# Mutations at the interface between a minibinder and a Myxococcia carbonic anhydrase

The starting design was an 86-residue helical minibinder that lay against a carbonic anhydrase from Myxococcia, mainly through its first two helices. All structures and binding effects described here were predicted by computation, and none was measured.

Target sequence, possibly a single domain: MAHGKFGTVINCMDGRTQEPVLRWMKGRFDLDYVDNITEPGPDQVLLAGDEATRKALRRKLDISLRGHGSKVVAVIGHTDCAGNPVDNDKHLAQIQQSVAALEAMHLGVPVLGLWLDENWTVRQVAGRSADD

Starting binder: QPEPTILQLFIIALAAKLREAGISDLDYSPEERDRLFEIYSRGLDRAARLAQRGGSDEEARRLAEETFEENREAIREIEEERRRRQ

Modelled complex:
Amino acid sequence: MAHGKFGTVINCMDGRTQEPVLRWMKGRFDLDYVDNITEPGPDQVLLAGDEATRKALRRKLDISLRGHGSKVVAVIGHTDCAGNPVDNDKHLAQIQQSVAALEAMHLGVPVLGLWLDENWTVRQVAGRSADD
Amino acid sequence: QPEPTILQLFIIALAAKLREAGISDLDYSPEERDRLFEIYSRGLDRAARLAQRGGSDEEARRLAEETFEENREAIREIEEERRRRQ
């Protein structure tokens, strides 16, 4: 049985994002663990119209939310992303739109959008506290 | 900044309607979330097909309104089912 506080991140496969996002999530929400769901360019994957990808992602989210009791879901975008090679302004817009997509899925927990810049510093750019 | 695509506009419009109505914050069972997810997924498929055939912004907003109304109807059904269990 899983013990402790879990969060969930829809992260990039890019290795440069892994530790910064993990540390940010654990520190921000006092989590013991963060489930790491990886996609090539997660901020564009959620905006694709591909049904198979949506269902696969939803299944992974369900395991985290139902199996581990995850309290929060984040989606990230980052600079220099091979899976989504767009400029930074487009990444920021896509992160906002990805949060909207996740909210429309009725996950039952808060949803955040995170940005990693050229210094690999994590910043929340979407979600409840960013919507003020 | 480039204009949002048809698919992105659908997502933005739908999420805005759900937030305005307070729907996205409700606590649903796994089965109830599956029902609501299917409505979203079908709506997104329709928006993707609209985008492929060169649909307009107005068509995307209309589709978001239709999907929102399906969502509201499903939530009313869920609430009625909960009352019957009580």

On binder helix 1, Ile11, Ala15 and Leu18 covered a nonpolar patch formed by target Leu47, Ala100, Ala101 and Ala104. Helix 2 crossed a basic stretch containing target Arg54, Arg58 and Arg66, while helix 3 reached target His106.

## F37N and Y40I

The first variant replaced two aromatic residues on binder helix 2. Phe37 had rested on target Arg54, Arg58 and Met105, and Tyr40 on target Ala104 and Met105. It ranked far worse than the starting design and could not be placed confidently on the target. The smaller side chains probably left the surface around Met105 poorly covered.

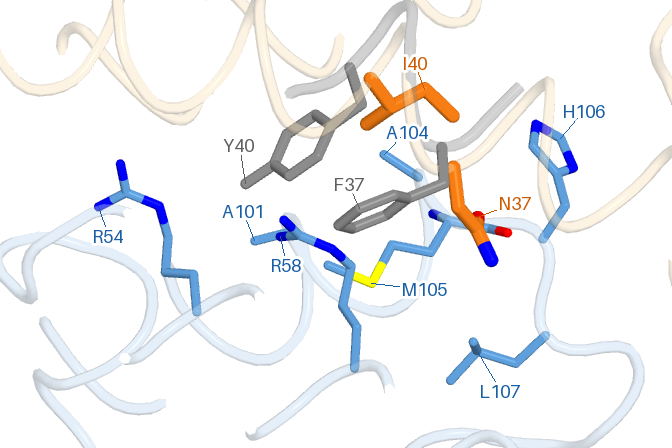
F37N and Y40I near target Arg54, Arg58, Ala104 and Met105, with old side chains in gray, new ones in orange and target residues in blue. Throughout, dashed lines are the polar contacts of just the one model drawn; the text follows the consensus of the predictions, so the two can differ.

## Y28S and D34N

Tyr28, in a binder loop, had only grazed target His106. Asp34, on helix 2, had formed salt bridges with target Arg58 and Arg66, despite the nearby target Asp62. Predicted binding was greatly reduced, and no reliable complex emerged. Neutralizing the partner of those arginines was a plausible cause, although Y28S may have contributed.

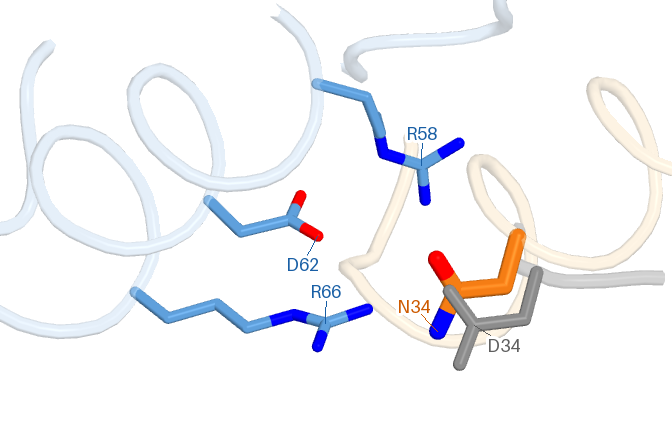
D34N, laid onto the earlier design's pose, beside target Arg58, Asp62 and Arg66.

## Q8E and L44H

Binder Gln8, on helix 1, had lain against target Gln97, and binder Leu44, on helix 2, against target Arg54. This variant ranked better and became the best design so far. Glu8 kept its contact and added a salt bridge to target Lys90, while His44 both touched and hydrogen-bonded to Arg54. Either polar pairing could have outweighed the accompanying loss of contact between binder Leu7 and target Ala48.

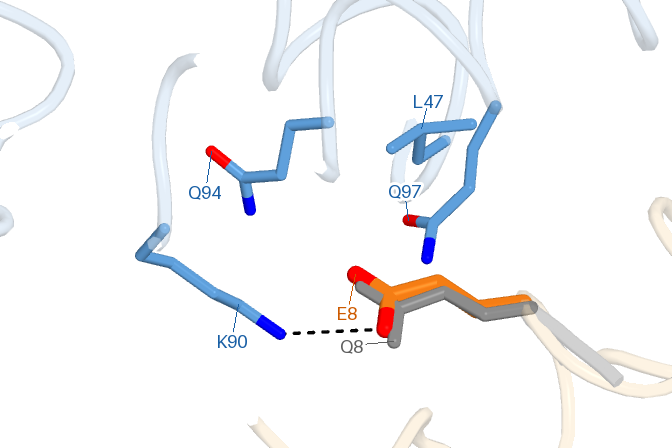
Q8E among target Leu47, Lys90, Gln94 and Gln97.

## R33L and F37Y

On binder helix 2, Arg33 had contacted target Leu107, while Phe37 now spanned target Arg54, Lys55, Arg58 and Met105. The pair was predicted to impair binding severely, leaving the binder's position uncertain. Tyrosine's hydroxyl may have fitted poorly in a snug site, but its effect could not be separated from that of R33L.

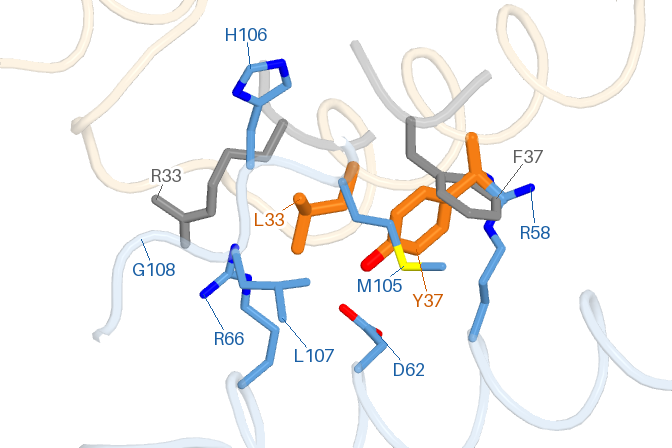
R33L and F37Y near target Arg58, Arg66, Met105 and Leu107.

## L14V and N71L

Leu14, on binder helix 1, had only brushed target Ala104, whereas Asn71, on helix 3, had hydrogen-bonded to target His106. The variant was far inferior by the score. Val14 stayed marginal and Leu71 scarcely reached His106, although binder Asp25 gained a hydrogen bond to the backbone of target Leu107. Depriving the histidine of its polar partner was a likely cost, and valine may also have loosened the binder's own packing.

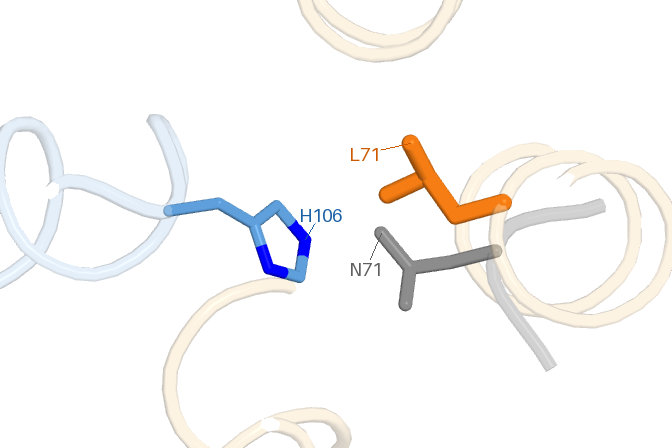
N71L beside target His106.

## F37E

Here binder Phe37, which covered target Met105 and the neighboring basic side chains, was mutated alone. Predicted binding fell sharply, with no dependable binding arrangement. Although glutamate complemented the local charge, the site apparently needed a ring against the methionine and the nonpolar stems of arginine and lysine.

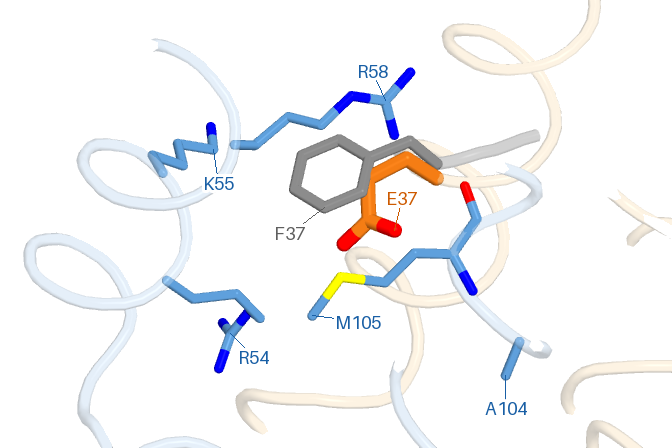
F37E, laid onto the earlier design's pose, near target Arg54, Lys55, Arg58 and Met105.

## S24L and D45T

Ser24, in a binder loop, had made no lasting target contact. Asp45, on helix 2, had paired with target Arg54 but sat close to the like-charged target Glu51. These mutations were predicted to boost binding, and both were carried forward. Leu24 settled against target Glu103, Thr45 hydrogen-bonded to Arg54, and binder Leu7 regained target Ala48. Added packing, relief of repulsion or both may have been responsible.

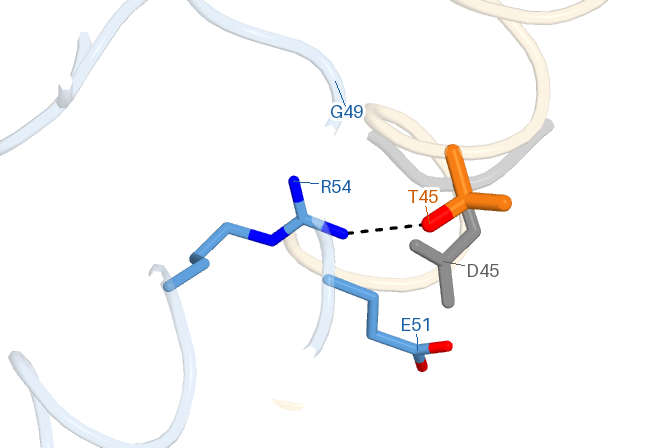
D45T near target Gly49, Glu51 and Arg54.

## R19M and S41A

Binder Arg19, on helix 1, had formed a salt bridge with target Glu103, and Ser41, on helix 2, had hydrogen-bonded to target Arg54. The variant ranked far below the best design so far. Both replacements made only glancing contact, binder Phe37 lost target Arg54 and Lys55, and binder Leu7 lost target Ala48. Removing polar anchors from both helices probably loosened the interface.

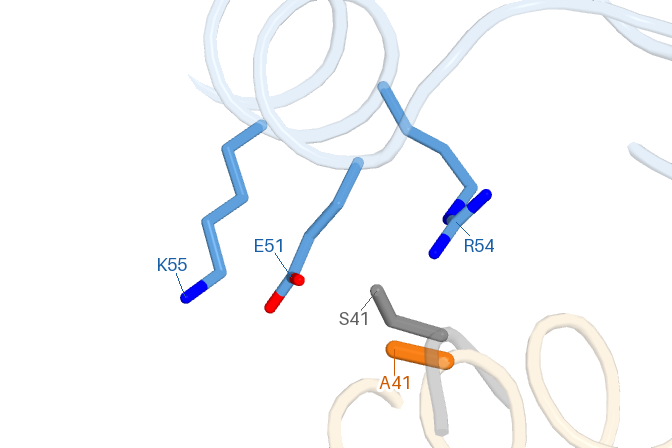
S41A near target Glu51, Arg54 and Lys55.

## R33Q

Binder Arg33, which leaned on target Leu107, became glutamine. Predicted binding was essentially unchanged, and the mutation was not kept. Gln33 hydrogen-bonded to target Arg66 instead, while binder His44 shifted a backbone contact from target Ala48 to Leu46. One interaction seemed to substitute for another.

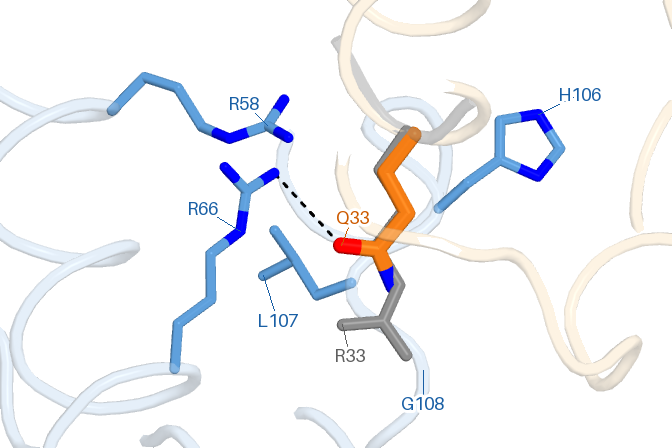
R33Q near target Arg58, Arg66, His106 and Leu107.

## I75L

Ile75, on binder helix 3, had no persistent contact with the target. The variant ranked about level with the best design so far and was set aside. Leu75 likewise stayed off the interface, so this conservative exchange presumably altered little.

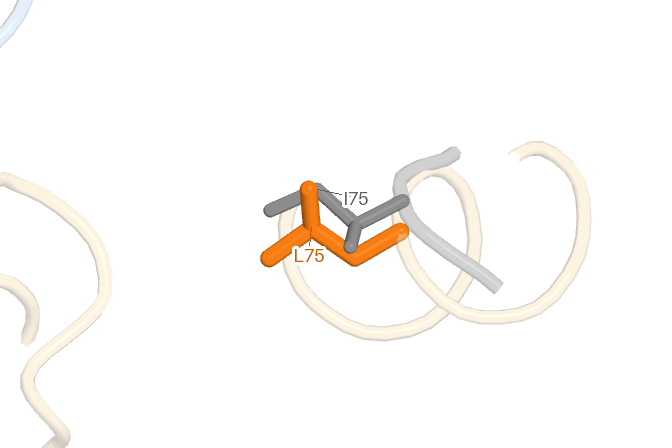
I75L, with no target residue close enough to be drawn.

## L7V and S41Y

Leu7, early in binder helix 1, had touched target Ala48, while Ser41 had supplied hydrogen bonds to target Arg54. Together the mutations were predicted to diminish binding. Val7 only skimmed target Leu47. Tyr41 lay across target Glu51, Arg54 and Lys55 without serine's hydrogen bonds, while binder Phe37 lost Arg54 and Lys55 and binder Glu38 lost its salt bridge to Lys55. The bulky ring may have displaced more useful contacts than it made.

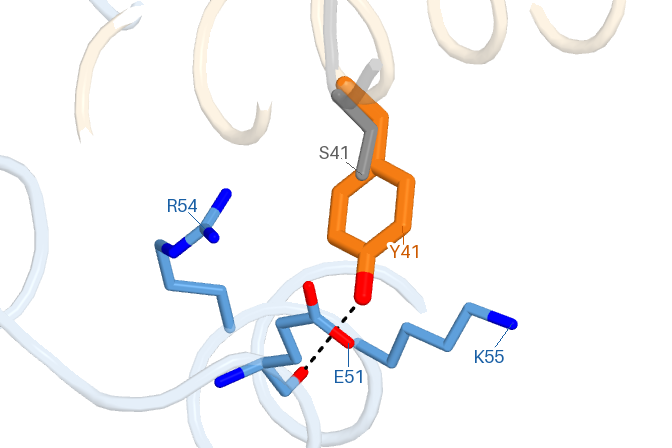
S41Y beside target Glu51, Arg54 and Lys55.

## A48R

The binder's Ala48, on helix 2, had sat against target Gly49. Arginine there left the ranking about the same and was not adopted. It touched target Asp50 and hydrogen-bonded to the backbone of the target's Ala48, a bond that binder His44 gave up. Binder Glu8 gained target Gln94, but binder Tyr40 lost target Ala101, so the changes apparently cancelled.

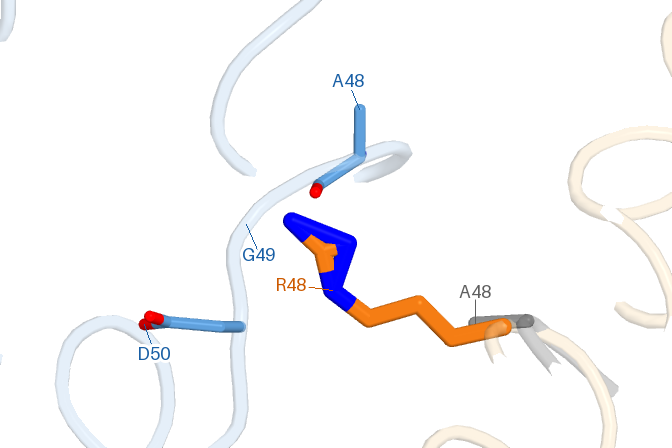
A48R near target Ala48, Gly49 and Asp50.

## F37W and T45W

Tryptophans replaced binder Phe37, seated on target Met105 and its basic neighbors, and Thr45, hydrogen-bonded to target Arg54. The result was markedly inferior by the score. Trp37 kept most of the old contacts but not target Lys55, which also lost its salt bridge to binder Glu38. Trp45 hardly engaged target Glu51 or Arg54. The extra bulk evidently bought no packing to replace the lost polar bonds.

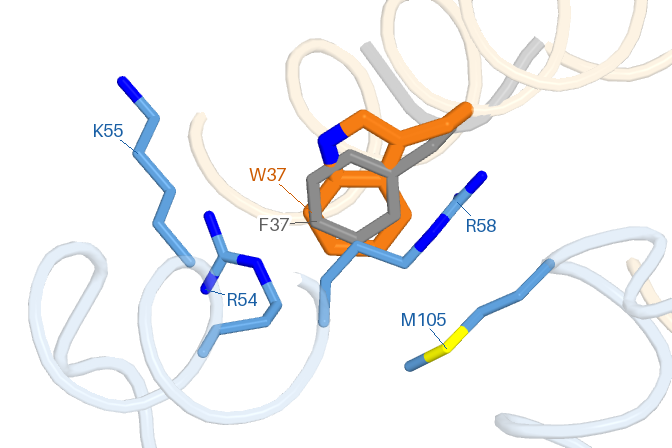
F37W near target Arg54, Lys55, Arg58 and Met105.

## E38W and Y40L

On binder helix 2, Glu38 had paired with target Lys55, and Tyr40 now covered target Arg54, Ala101, Ala104 and Met105. This variant ranked much worse and yielded no trustworthy pose. As with isoleucine earlier, an aliphatic side chain may have been a poor substitute for the tyrosine ring, though the lost charge offered another explanation.

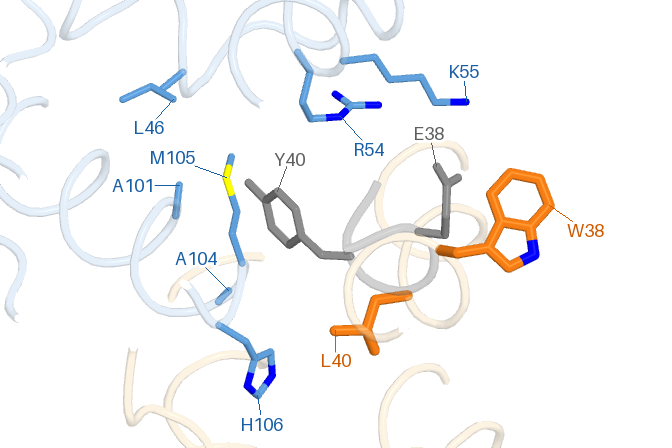
E38W and Y40L, laid onto the earlier design's pose, near target Arg54, Lys55, Ala104 and Met105.

## L7P

Proline replaced binder Leu7, which had rested on target Ala48. The mutation was predicted to improve binding and was retained. Pro7 itself only grazed target Leu47 and Ala48, but binder Glu8 gained a hydrogen bond to target Gln94, and binder Ser41 and His44 added packing on target Arg54 and Gly49, respectively. Binder Phe37 lost target Lys55, and His44 its bond to target Ala48. Proline, often tolerated near the start of a helix, may have helped indirectly by reseating its neighbors.

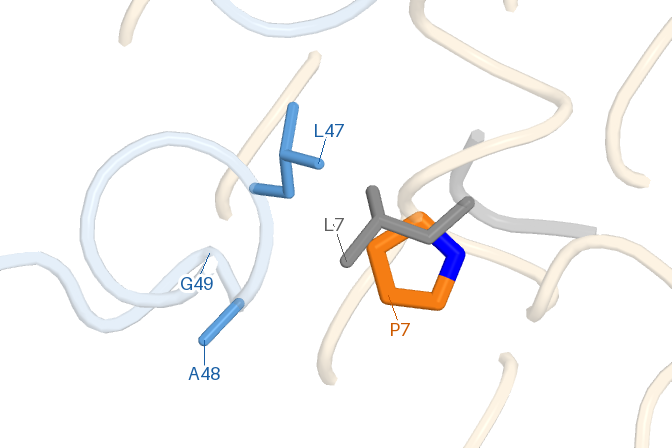
L7P near target Leu47, Ala48 and Gly49.

## E8L

Binder Glu8 had touched target Leu47, with a salt bridge to Lys90 and a hydrogen bond to Gln94. Leucine was predicted to impair binding greatly, and no confident complex was obtained. Its inability to make either polar bond suggested that hydrophobic contact alone was insufficient here.

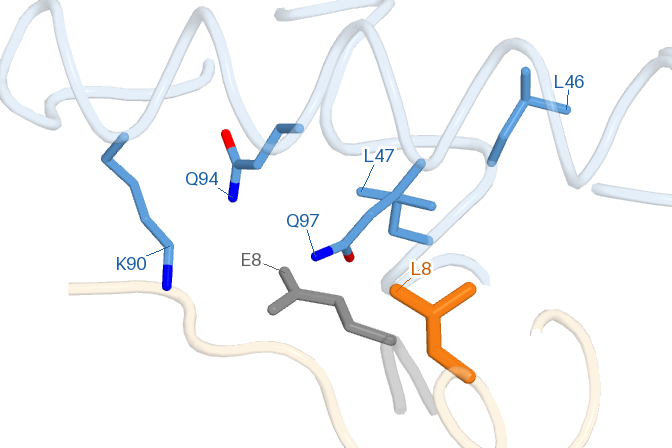
E8L among target Leu47, Lys90, Gln94 and Gln97.

## The resulting design

The best design overall carried L7P, Q8E, S24L, L44H and D45T. It ranked far better than the start, and its interface was predicted with confidence.

Final binder: QPEPTIPELFIIALAAKLREAGILDLDYSPEERDRLFEIYSRGHTRAARLAQRGGSDEEARRLAEETFEENREAIREIEEERRRRQ

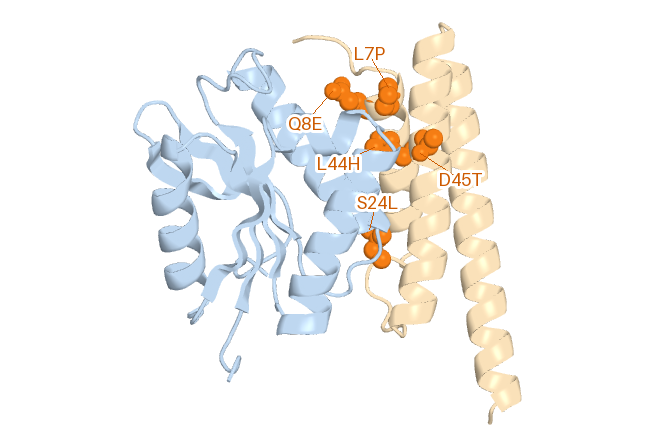
The final complex, with the target in pale blue, the binder in pale orange and side chains that differ from the start as orange spheres.

## What the target wanted from a binder

The predictions favored a nonpolar center bordered by matched polar partners. Binder Phe37 and Tyr40 covered the area around target Met105, beside the unmutated Ile11, Ala15 and Leu18. Single mutations gave the clearest evidence, supporting phenylalanine over glutamate at binder position 37, glutamate over leucine at 8, facing target Lys90 and Gln94, and proline over leucine at 7.

Paired mutations suggested, less certainly, that target Arg54 preferred modestly sized, neutral hydrogen-bonding partners, as in binder Ser41, His44 and Thr45. They also supported binder Asp34 against target Arg58 and Arg66, Glu38 near target Lys55, Arg19 and Leu24 against target Glu103, and Asn71 against target His106. Binder positions 33, 48 and 75 tolerated their single substitutions without gain.

The predictions argued against replacing the central aromatic residues, exchanging polar anchors for hydrophobic side chains, crowding Arg54 and Lys55 with bulky rings, and possibly placing an acid beside target Glu51.